Fitting a minibinder to a charged surface on an AbiEii/AbiGii family toxin

A protein surface rich in arginine and lysine poses an awkward chemical problem. A binder must compensate for the water it strips from these charges, while accommodating nearby carboxylates and covering exposed hydrocarbon. The target here, a bacterial nucleotidyl transferase of the AbiEii/AbiGii toxin family, presents such a mixture to a 74-residue minibinder. All structures and binding effects described are computed estimates that only experiment could confirm.

The target sequence is: MNMKTLAEKIETIIKRNIATTRMRDFYDVYILYKLYEEKINIETLKEAIKNTSRKRNSQKDMDDYDEILEDIITDEYLRQNWENYLRDNPYVGDLLFDETINVLSEILNSIYK

The starting binder sequence is: HLTLPEKLMEEFYNSVAPFLSEEEKQLFEEFFARFLAELEEEEEEEEYEEEDEEEEAELGFAIFMNYLARRRAQ

This is the structural model for those sequences.
Amino acid sequence: MNMKTLAEKIETIIKRNIATTRMRDFYDVYILYKLYEEKINIETLKEAIKNTSRKRNSQKDMDDYDEILEDIITDEYLRQNWENYLRDNPYVGDLLFDETINVLSEILNSIYK
Amino acid sequence: HLTLPEKLMEEFYNSVAPFLSEEEKQLFEEFFARFLAELEEEEEEEEYEEEDEEEEAELGFAIFMNYLARRRAQ
């Protein structure tokens, strides 16, 4: 399991905020967390996220993750994009956008709170 | 001439093809065609950091195998 990949996708979502356009990133975080949750070491993931945010100069954004996720989950355009993504990608099933945000919150709460 | 993601997709396919039904082989082709198209489109966006294509292909394979397992369980 590559914690760097998971960390980079999480950082990208938070850094781009409501400007994010890649709905796949939301799915990838969700599915990586669900498929590998017993193998995810939260301390290793925490270090990977902090390293990524330091390298990409997004530490301030990461500190504001809870406000950013609130903006994301309430953004009508992003919700519409998620529904379009589900329609175009049957393998995703009926996964709710809210479920992907809940996973992001769970991870980041474990790291920052 | 195959790109790196296409080469990795072929390797993944060959490793599991003996265990796939004809329907499942078709699903693999459809899934990876979409995955490759999406990956290429997203990599063309200037505002995103460049992705590691090998890591993305490995994630795509894991996603497909999970999808297959879910279909088989139904």

Each candidate is built from the baseline, the best design so far, and its edits carry forward only if it ranks higher. Edited residues always belong to the binder, and the partners they contact belong to the target.

The first candidate has methionine in place of both Glu42, which lies against Arg22 and pairs with Arg24 from helix 2, and Glu45, which hydrogen-bonds to Thr21 from the following loop. The predicted effect on binding is unfavorable. The methionines rest on Arg22 and Arg16, respectively, but both polar links vanish and binder Tyr48 loses some contacts. The new packing apparently fails to repay these combined losses.

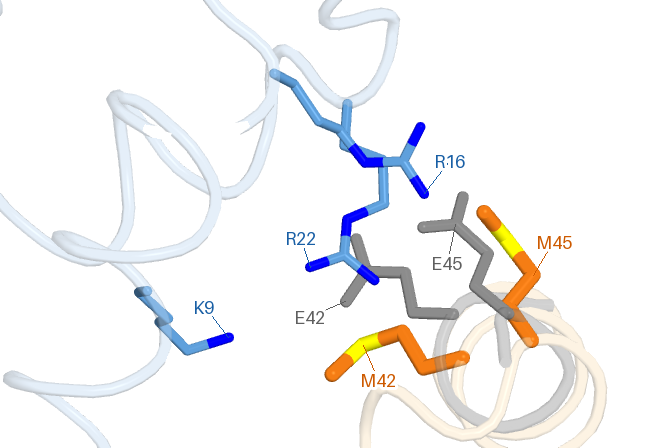
Methionine in place of Glu42 and Glu45 near target Lys9, Arg16 and Arg22, with old side chains gray, new ones orange and target residues blue. These views use one predicted model apiece and draw its polar contacts as dashes; the description keeps to bonds found in a majority of the models.

The next has glutamate in place of Tyr48, aspartate in place of Glu51 and glutamine in place of Glu56. The loop tyrosine contacts Thr12, Arg16, Thr20, Thr21 and Arg22; in helix 3, Glu51 pairs with Arg22 and Arg24, and Glu56 with Lys9 and Arg24. The model suggests far lower affinity. No reliable complex emerges, perhaps because ring packing and charge pairing are disturbed together.

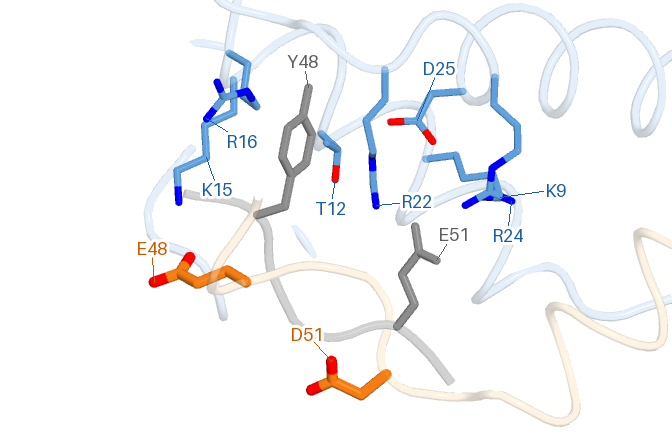
Glutamate in place of Tyr48 and aspartate in place of Glu51, overlaid on the baseline near target Arg16, Arg22 and Arg24.

Phenylalanine in place of Tyr48 comes with glutamine in place of Tyr67 and lysine in place of Arg70, helix 3 residues that respectively touch Tyr91 and hydrogen-bond to its backbone. The computed consequence for binding is a large loss. The binder's placement is uncertain, so the missing loop hydroxyl cannot be separated from the helix changes.

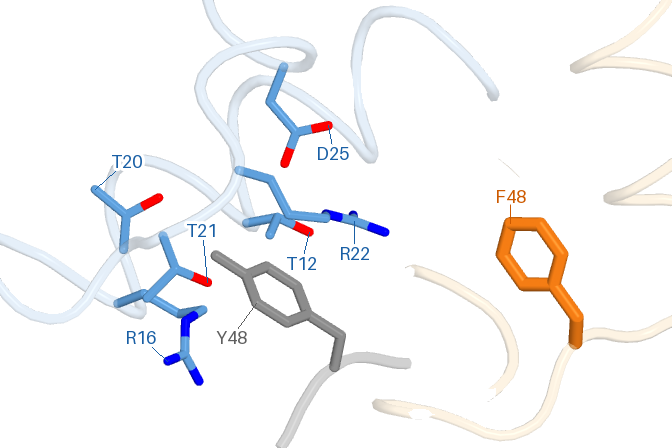
Phenylalanine in place of Tyr48, overlaid on the baseline near target Arg16, Thr20, Thr21 and Arg22.

Another candidate has alanine in place of Leu39, which grazes Arg24 from helix 2, and aspartate in place of loop residue Glu49, which rests on Arg56. This variant is predicted to lose affinity. Both side chains become shorter, but no dependable structure shows which matters.

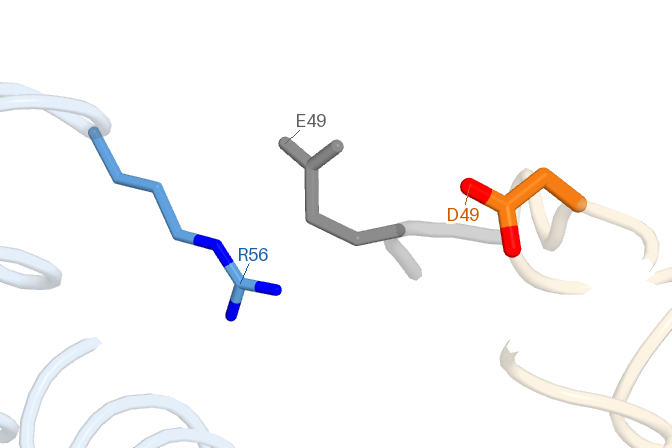
Aspartate in place of Glu49, overlaid on the baseline near target Arg56.

Tyrosine in place of Glu42, the partner of Arg22 and Arg24, accompanies valine in place of Leu59, which meets Asp28 and Leu32 from helix 3. This candidate is the stronger predicted binder and becomes the baseline. Tyr42 lies against both arginines, its backbone hydrogen-bonding to Arg22, while Val59 retains Leu32. Binder Phe35 also reaches Arg24, and binder Glu45 pairs with Arg22. Aromatic rings suit arginine's flat guanidinium group, which may explain the gain, although neither edit is isolated.

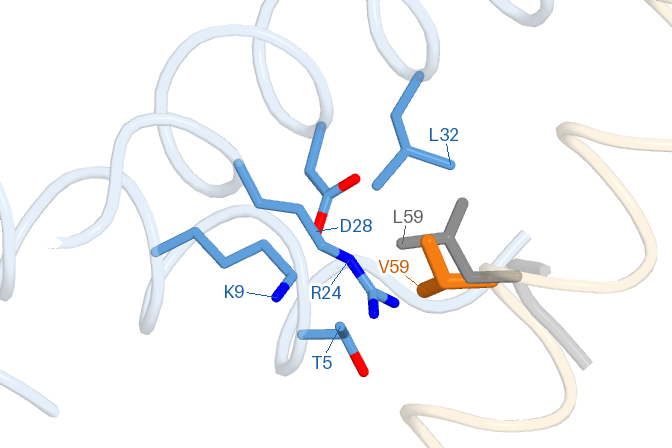
Valine in place of Leu59 near target Thr5, Asp28 and Leu32.

Farther along helix 3 come tyrosine in place of Asn66, which touches Leu35, and valine in place of Tyr67, which touches Tyr91. Predicted binding worsens sharply. The complex is poorly defined; crowding at position 66 and lost aromatic contact at 67 are both plausible causes.

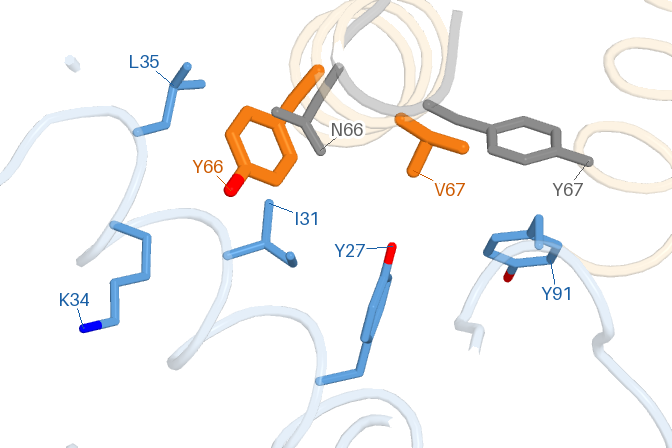
Tyrosine in place of Asn66 and valine in place of Tyr67 near target Ile31, Leu35 and Tyr91.

The next candidate has alanine in place of Glu38, tyrosine in place of Glu49 and methionine in place of Arg70. The originals respectively pair with Arg24, rest on Arg56 and bond to the Tyr91 backbone. The computed effect is strongly unfavorable. No trustworthy arrangement results, possibly because alanine and methionine cannot supply the polar links they replace.

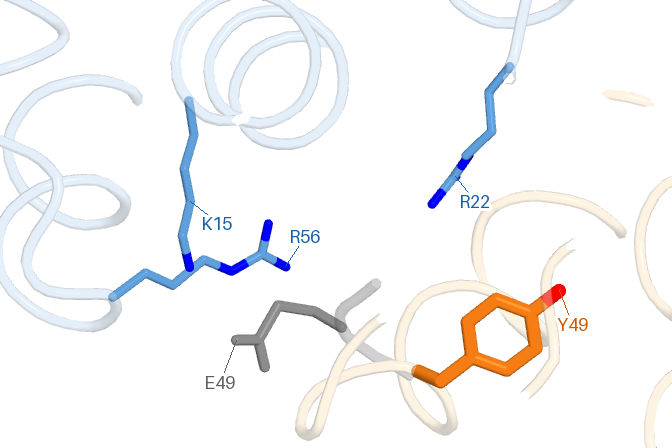
Tyrosine in place of Glu49 near target Lys15, Arg22 and Arg56.

Aspartate in place of Glu51, now paired with Arg22, is combined with threonine in place of Val59, which contacts Leu32. Modelled affinity ends up much lower. Asp51 keeps the salt bridge, whereas Thr59 only skims Thr5, Asp28 and Leu32, and binder Tyr42 and Glu45 lose polar links to Arg22. Threonine resembles valine in shape, so its hydroxyl may be ill suited to this hydrophobic contact, though the aspartate could contribute.

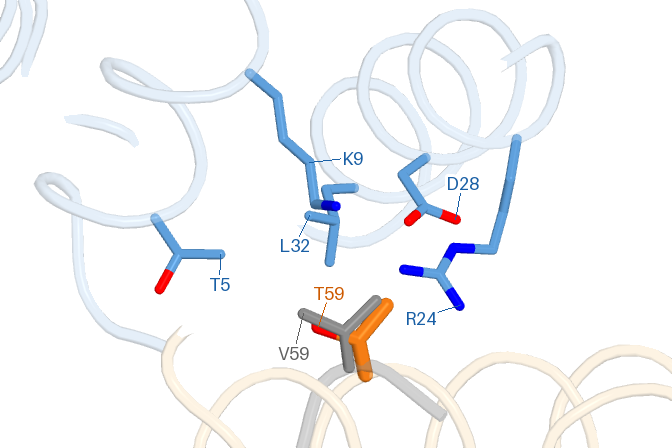
Threonine in place of Val59 near target Thr5, Asp28 and Leu32.

Aspartate in place of Phe35, which covers Arg24 from helix 2, joins lysine in place of Tyr48, which lies among Thr12, Arg16 and Arg22. The predicted result is a large loss of binding. The binder finds no clear position, suggesting that charged groups substitute poorly for one or both rings.

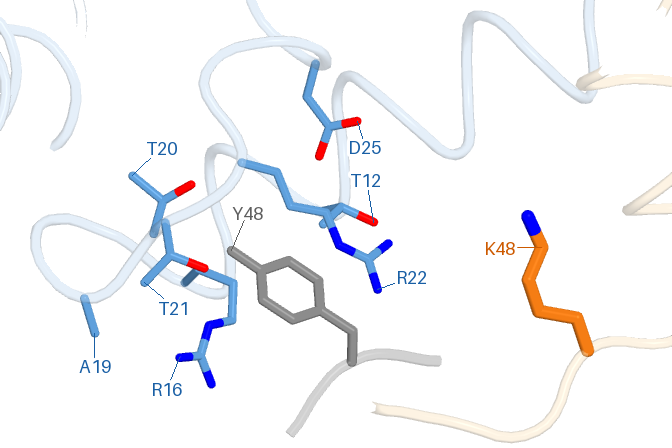
Lysine in place of Tyr48, overlaid on the baseline near target Thr12, Arg16 and Arg22.

Next come lysine in place of Arg34, which bonds to the Asp88 backbone from helix 2, and arginine in place of Glu56, the partner of Lys9 and Arg24. The variant loses much of its computed affinity. Its geometry is unresolved, but reversing a charge beside two cations could well cause repulsion.

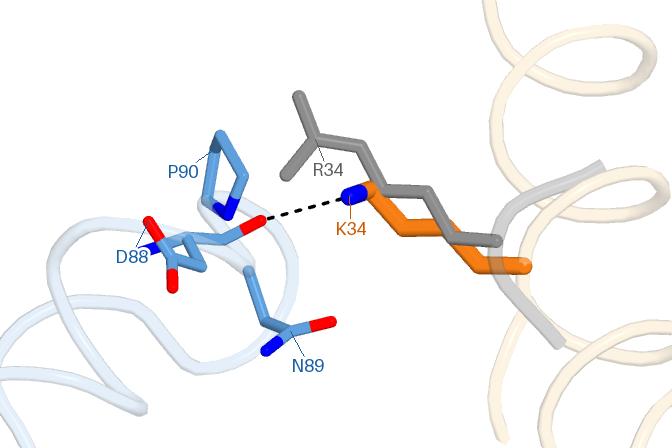
Lysine in place of Arg34 near target Asp88, Asn89 and Pro90.

Tryptophan in place of Tyr48, which hydrogen-bonds to Thr20 and Thr21, accompanies arginine in place of Ala62, which brushes Leu35 and Tyr36 from helix 3. This is predicted to be a far weaker binder than the baseline. Either larger side chain might fit badly, but there is no credible complex to inspect.

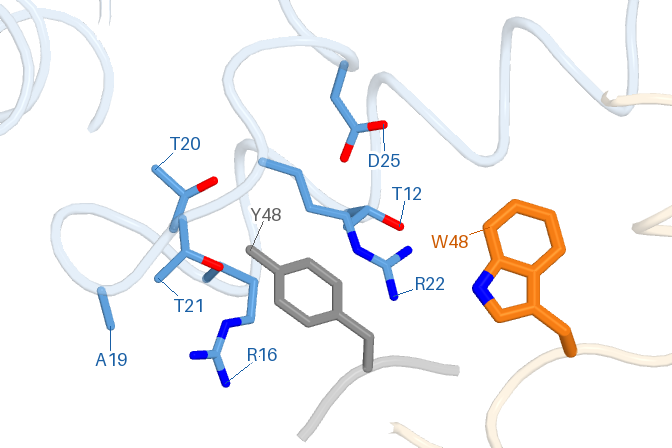
Tryptophan in place of Tyr48, overlaid on the baseline near target Arg16, Thr20, Thr21 and Arg22.

Another candidate has arginine in place of Glu51, which pairs with Arg22, and aspartate in place of Glu58, which has no lasting partner. Predicted binding holds about steady, and the baseline stays. Arg51 now sits near the like charge of Arg22, while binder Glu45 gains Thr21 and binder Val59 gains Asp28. The salt bridge at position 51 therefore seems dispensable.

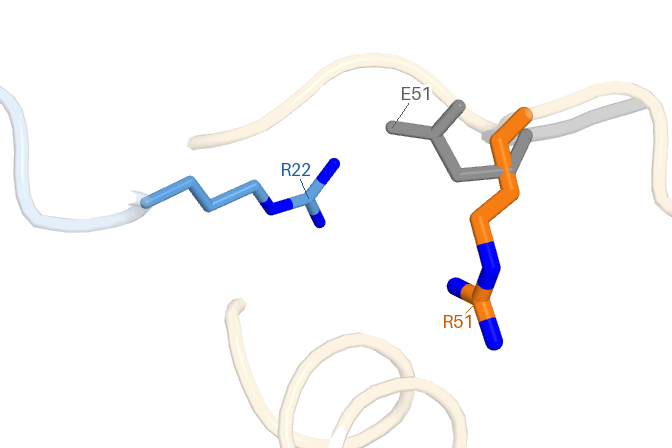
Arginine in place of Glu51 near target Arg22.

In the loop, glycine in place of Glu47 and leucine in place of Tyr48 alter two residues that lie against Arg16. The modelled effect on binding is severely unfavorable. Neither replacement holds a target contact, and binder Tyr42 and Glu49 also lose interactions. Added flexibility and the missing ring may together unsettle the loop.

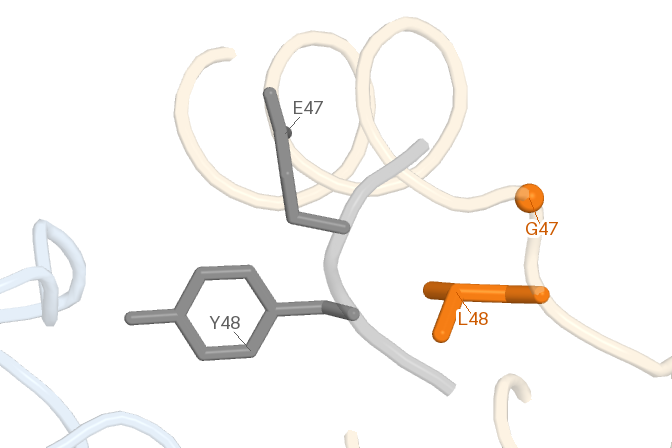
Glycine in place of Glu47 and leucine in place of Tyr48, with the old binder overlaid on the new pose.

Helix 3 next receives valine in place of both Ala57, which has no regular partner, and Ile63, which touches Tyr27, Ile31 and Tyr91. The model suggests higher affinity, and both edits enter the baseline. Val63 keeps the two tyrosines, while binder Asn66 takes up Ile31, binder Val59 reaches Asp28 and binder Arg70 hydrogen-bonds to Tyr27. Binder Glu56 loses its bridge to Arg24. A smaller residue at 63 may let the helix settle better, although Val57 could also contribute.

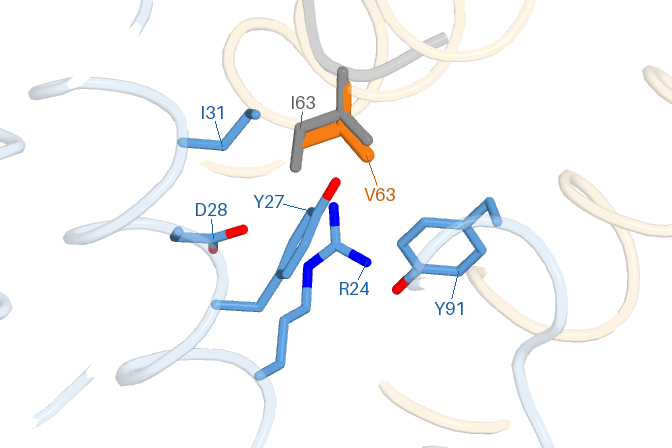
Valine in place of Ile63 near target Tyr27, Ile31 and Tyr91.

The following candidate has tyrosine in place of Phe31, lysine in place of Glu44 and glycine in place of Glu55. In helix 2, Phe31 touches Tyr91 and Glu44 has no stable contact; in helix 3, Glu55 engages Lys4 and Thr5 but lies near Glu8. The computed consequence is a gain in binding, making this the baseline. Tyr31 retains Tyr91 and adds packing and a hydrogen bond with Arg24, while Gly55 scarcely reaches Asn2 and Thr5. Binder Glu49 pairs with Lys55, and binder Tyr48 leaves Thr12 and Arg16. The new hydroxyl may help, as may relief of repulsion at 55, although binder Glu49 and Asp52 now approach Glu8 instead.

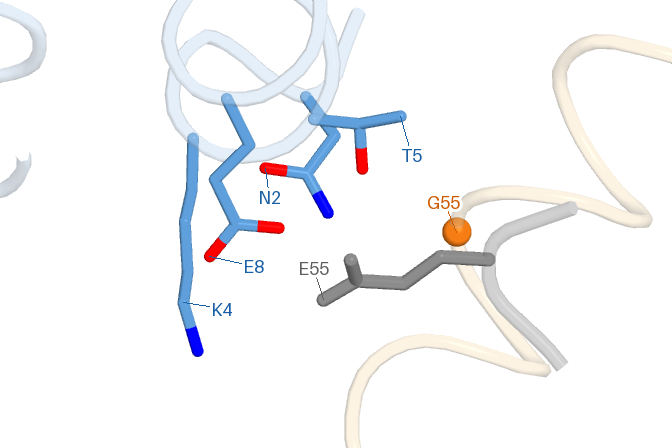
Glycine in place of Glu55 near target Asn2, Lys4, Thr5 and Glu8.

Lysine in place of Glu38, arginine in place of Glu49 and glutamate in place of Arg70 reverse three charges. The original glutamates pair with Arg24 and Lys55, and Arg70 bonds to Tyr27 and Tyr91. The variant's expected affinity falls steeply. Its placement is unreliable, but cations facing a basic surface are a plausible cause.

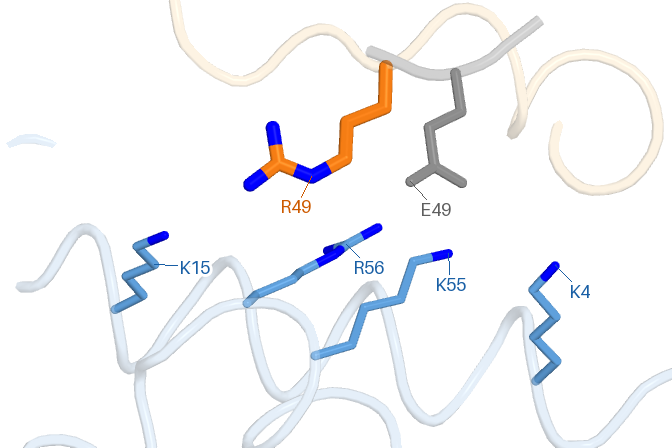
Arginine in place of Glu49 near target Lys4, Lys15, Lys55 and Arg56.

Serine in place of Met9, a helix 1 residue without steady target contact, accompanies tryptophan in place of Tyr67, which rests on Pro90 and Tyr91. The candidate is predicted to bind neither appreciably more strongly nor more weakly, so the baseline stands. Trp67 keeps both partners, suggesting that either aromatic ring serves. In the binder's loop, Tyr48 regains packing while Glu47 and Glu49 lose salt bridges.

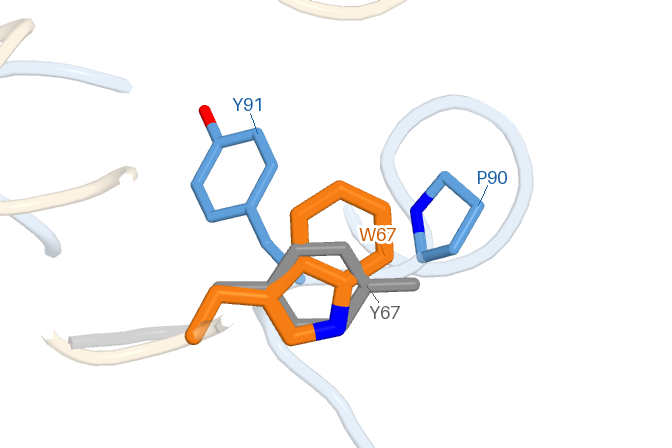
Tryptophan in place of Tyr67 near target Pro90 and Tyr91.

Glutamine in place of Glu45, now paired with Arg16 and Arg22, comes with isoleucine in place of Glu49, paired with Lys55. Predicted binding worsens. Gln45 hydrogen-bonds to Thr21 and Ile49 leans on Arg56, but these contacts apparently cannot replace the loop's lost salt bridges, even with binder Glu51 pairing with Arg22 again.

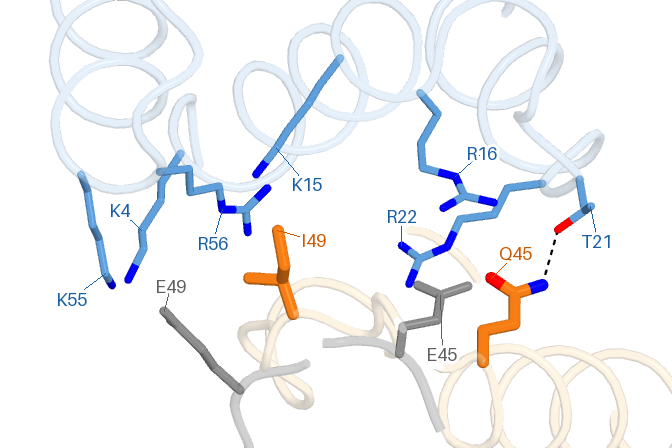
Glutamine in place of Glu45 and isoleucine in place of Glu49 near target Arg16, Thr21, Arg22, Lys55 and Arg56.

The best design overall carries Tyr31, Tyr42, Lys44, Gly55, Val57, Val59 and Val63. It ranks far above the starting binder, and its interface is predicted with confidence.

Its sequence is: HLTLPEKLMEEFYNSVAPFLSEEEKQLFEEYFARFLAELEEYEKEEEYEEEDEEGEVEVGFAVFMNYLARRRAQ

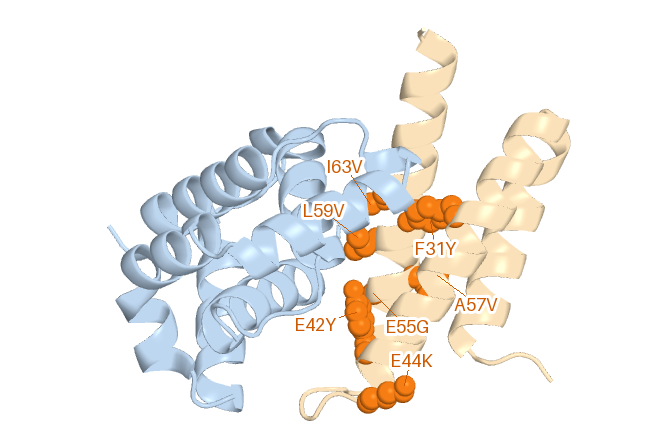
The final complex, with the target pale blue, the binder pale orange and side chains that differ from the start as orange spheres.

The predictions favor a binder that meets target Arg22 and Arg24 with both rings and acids: aromatics at binder positions 31, 35 and 42, and glutamate at 38. They also favor acids at 45, 47, 49, 52 and 56, facing target Arg16, Arg22 and the nearby lysines. Along helix 3, they favor compact hydrophobic residues at 59 and 63, with Asn66 against target Ile31 and Leu35 and an aromatic at 67 against target Pro90 and Tyr91. Binder Arg34 and Arg70 supply hydrogen bonds to the target backbone.

The changes to avoid appear to be a polar residue at 59, neutralizing the loop's acids and reversing the charges at 38, 49, 56 or 70, although reversal at 51 is tolerated. Binder Tyr48 is prudently kept, since every candidate replacing it fares far worse, even though it is not among the final design's main contacts. Because the edits always come in groups, each of these preferences remains an inference from predicted binding.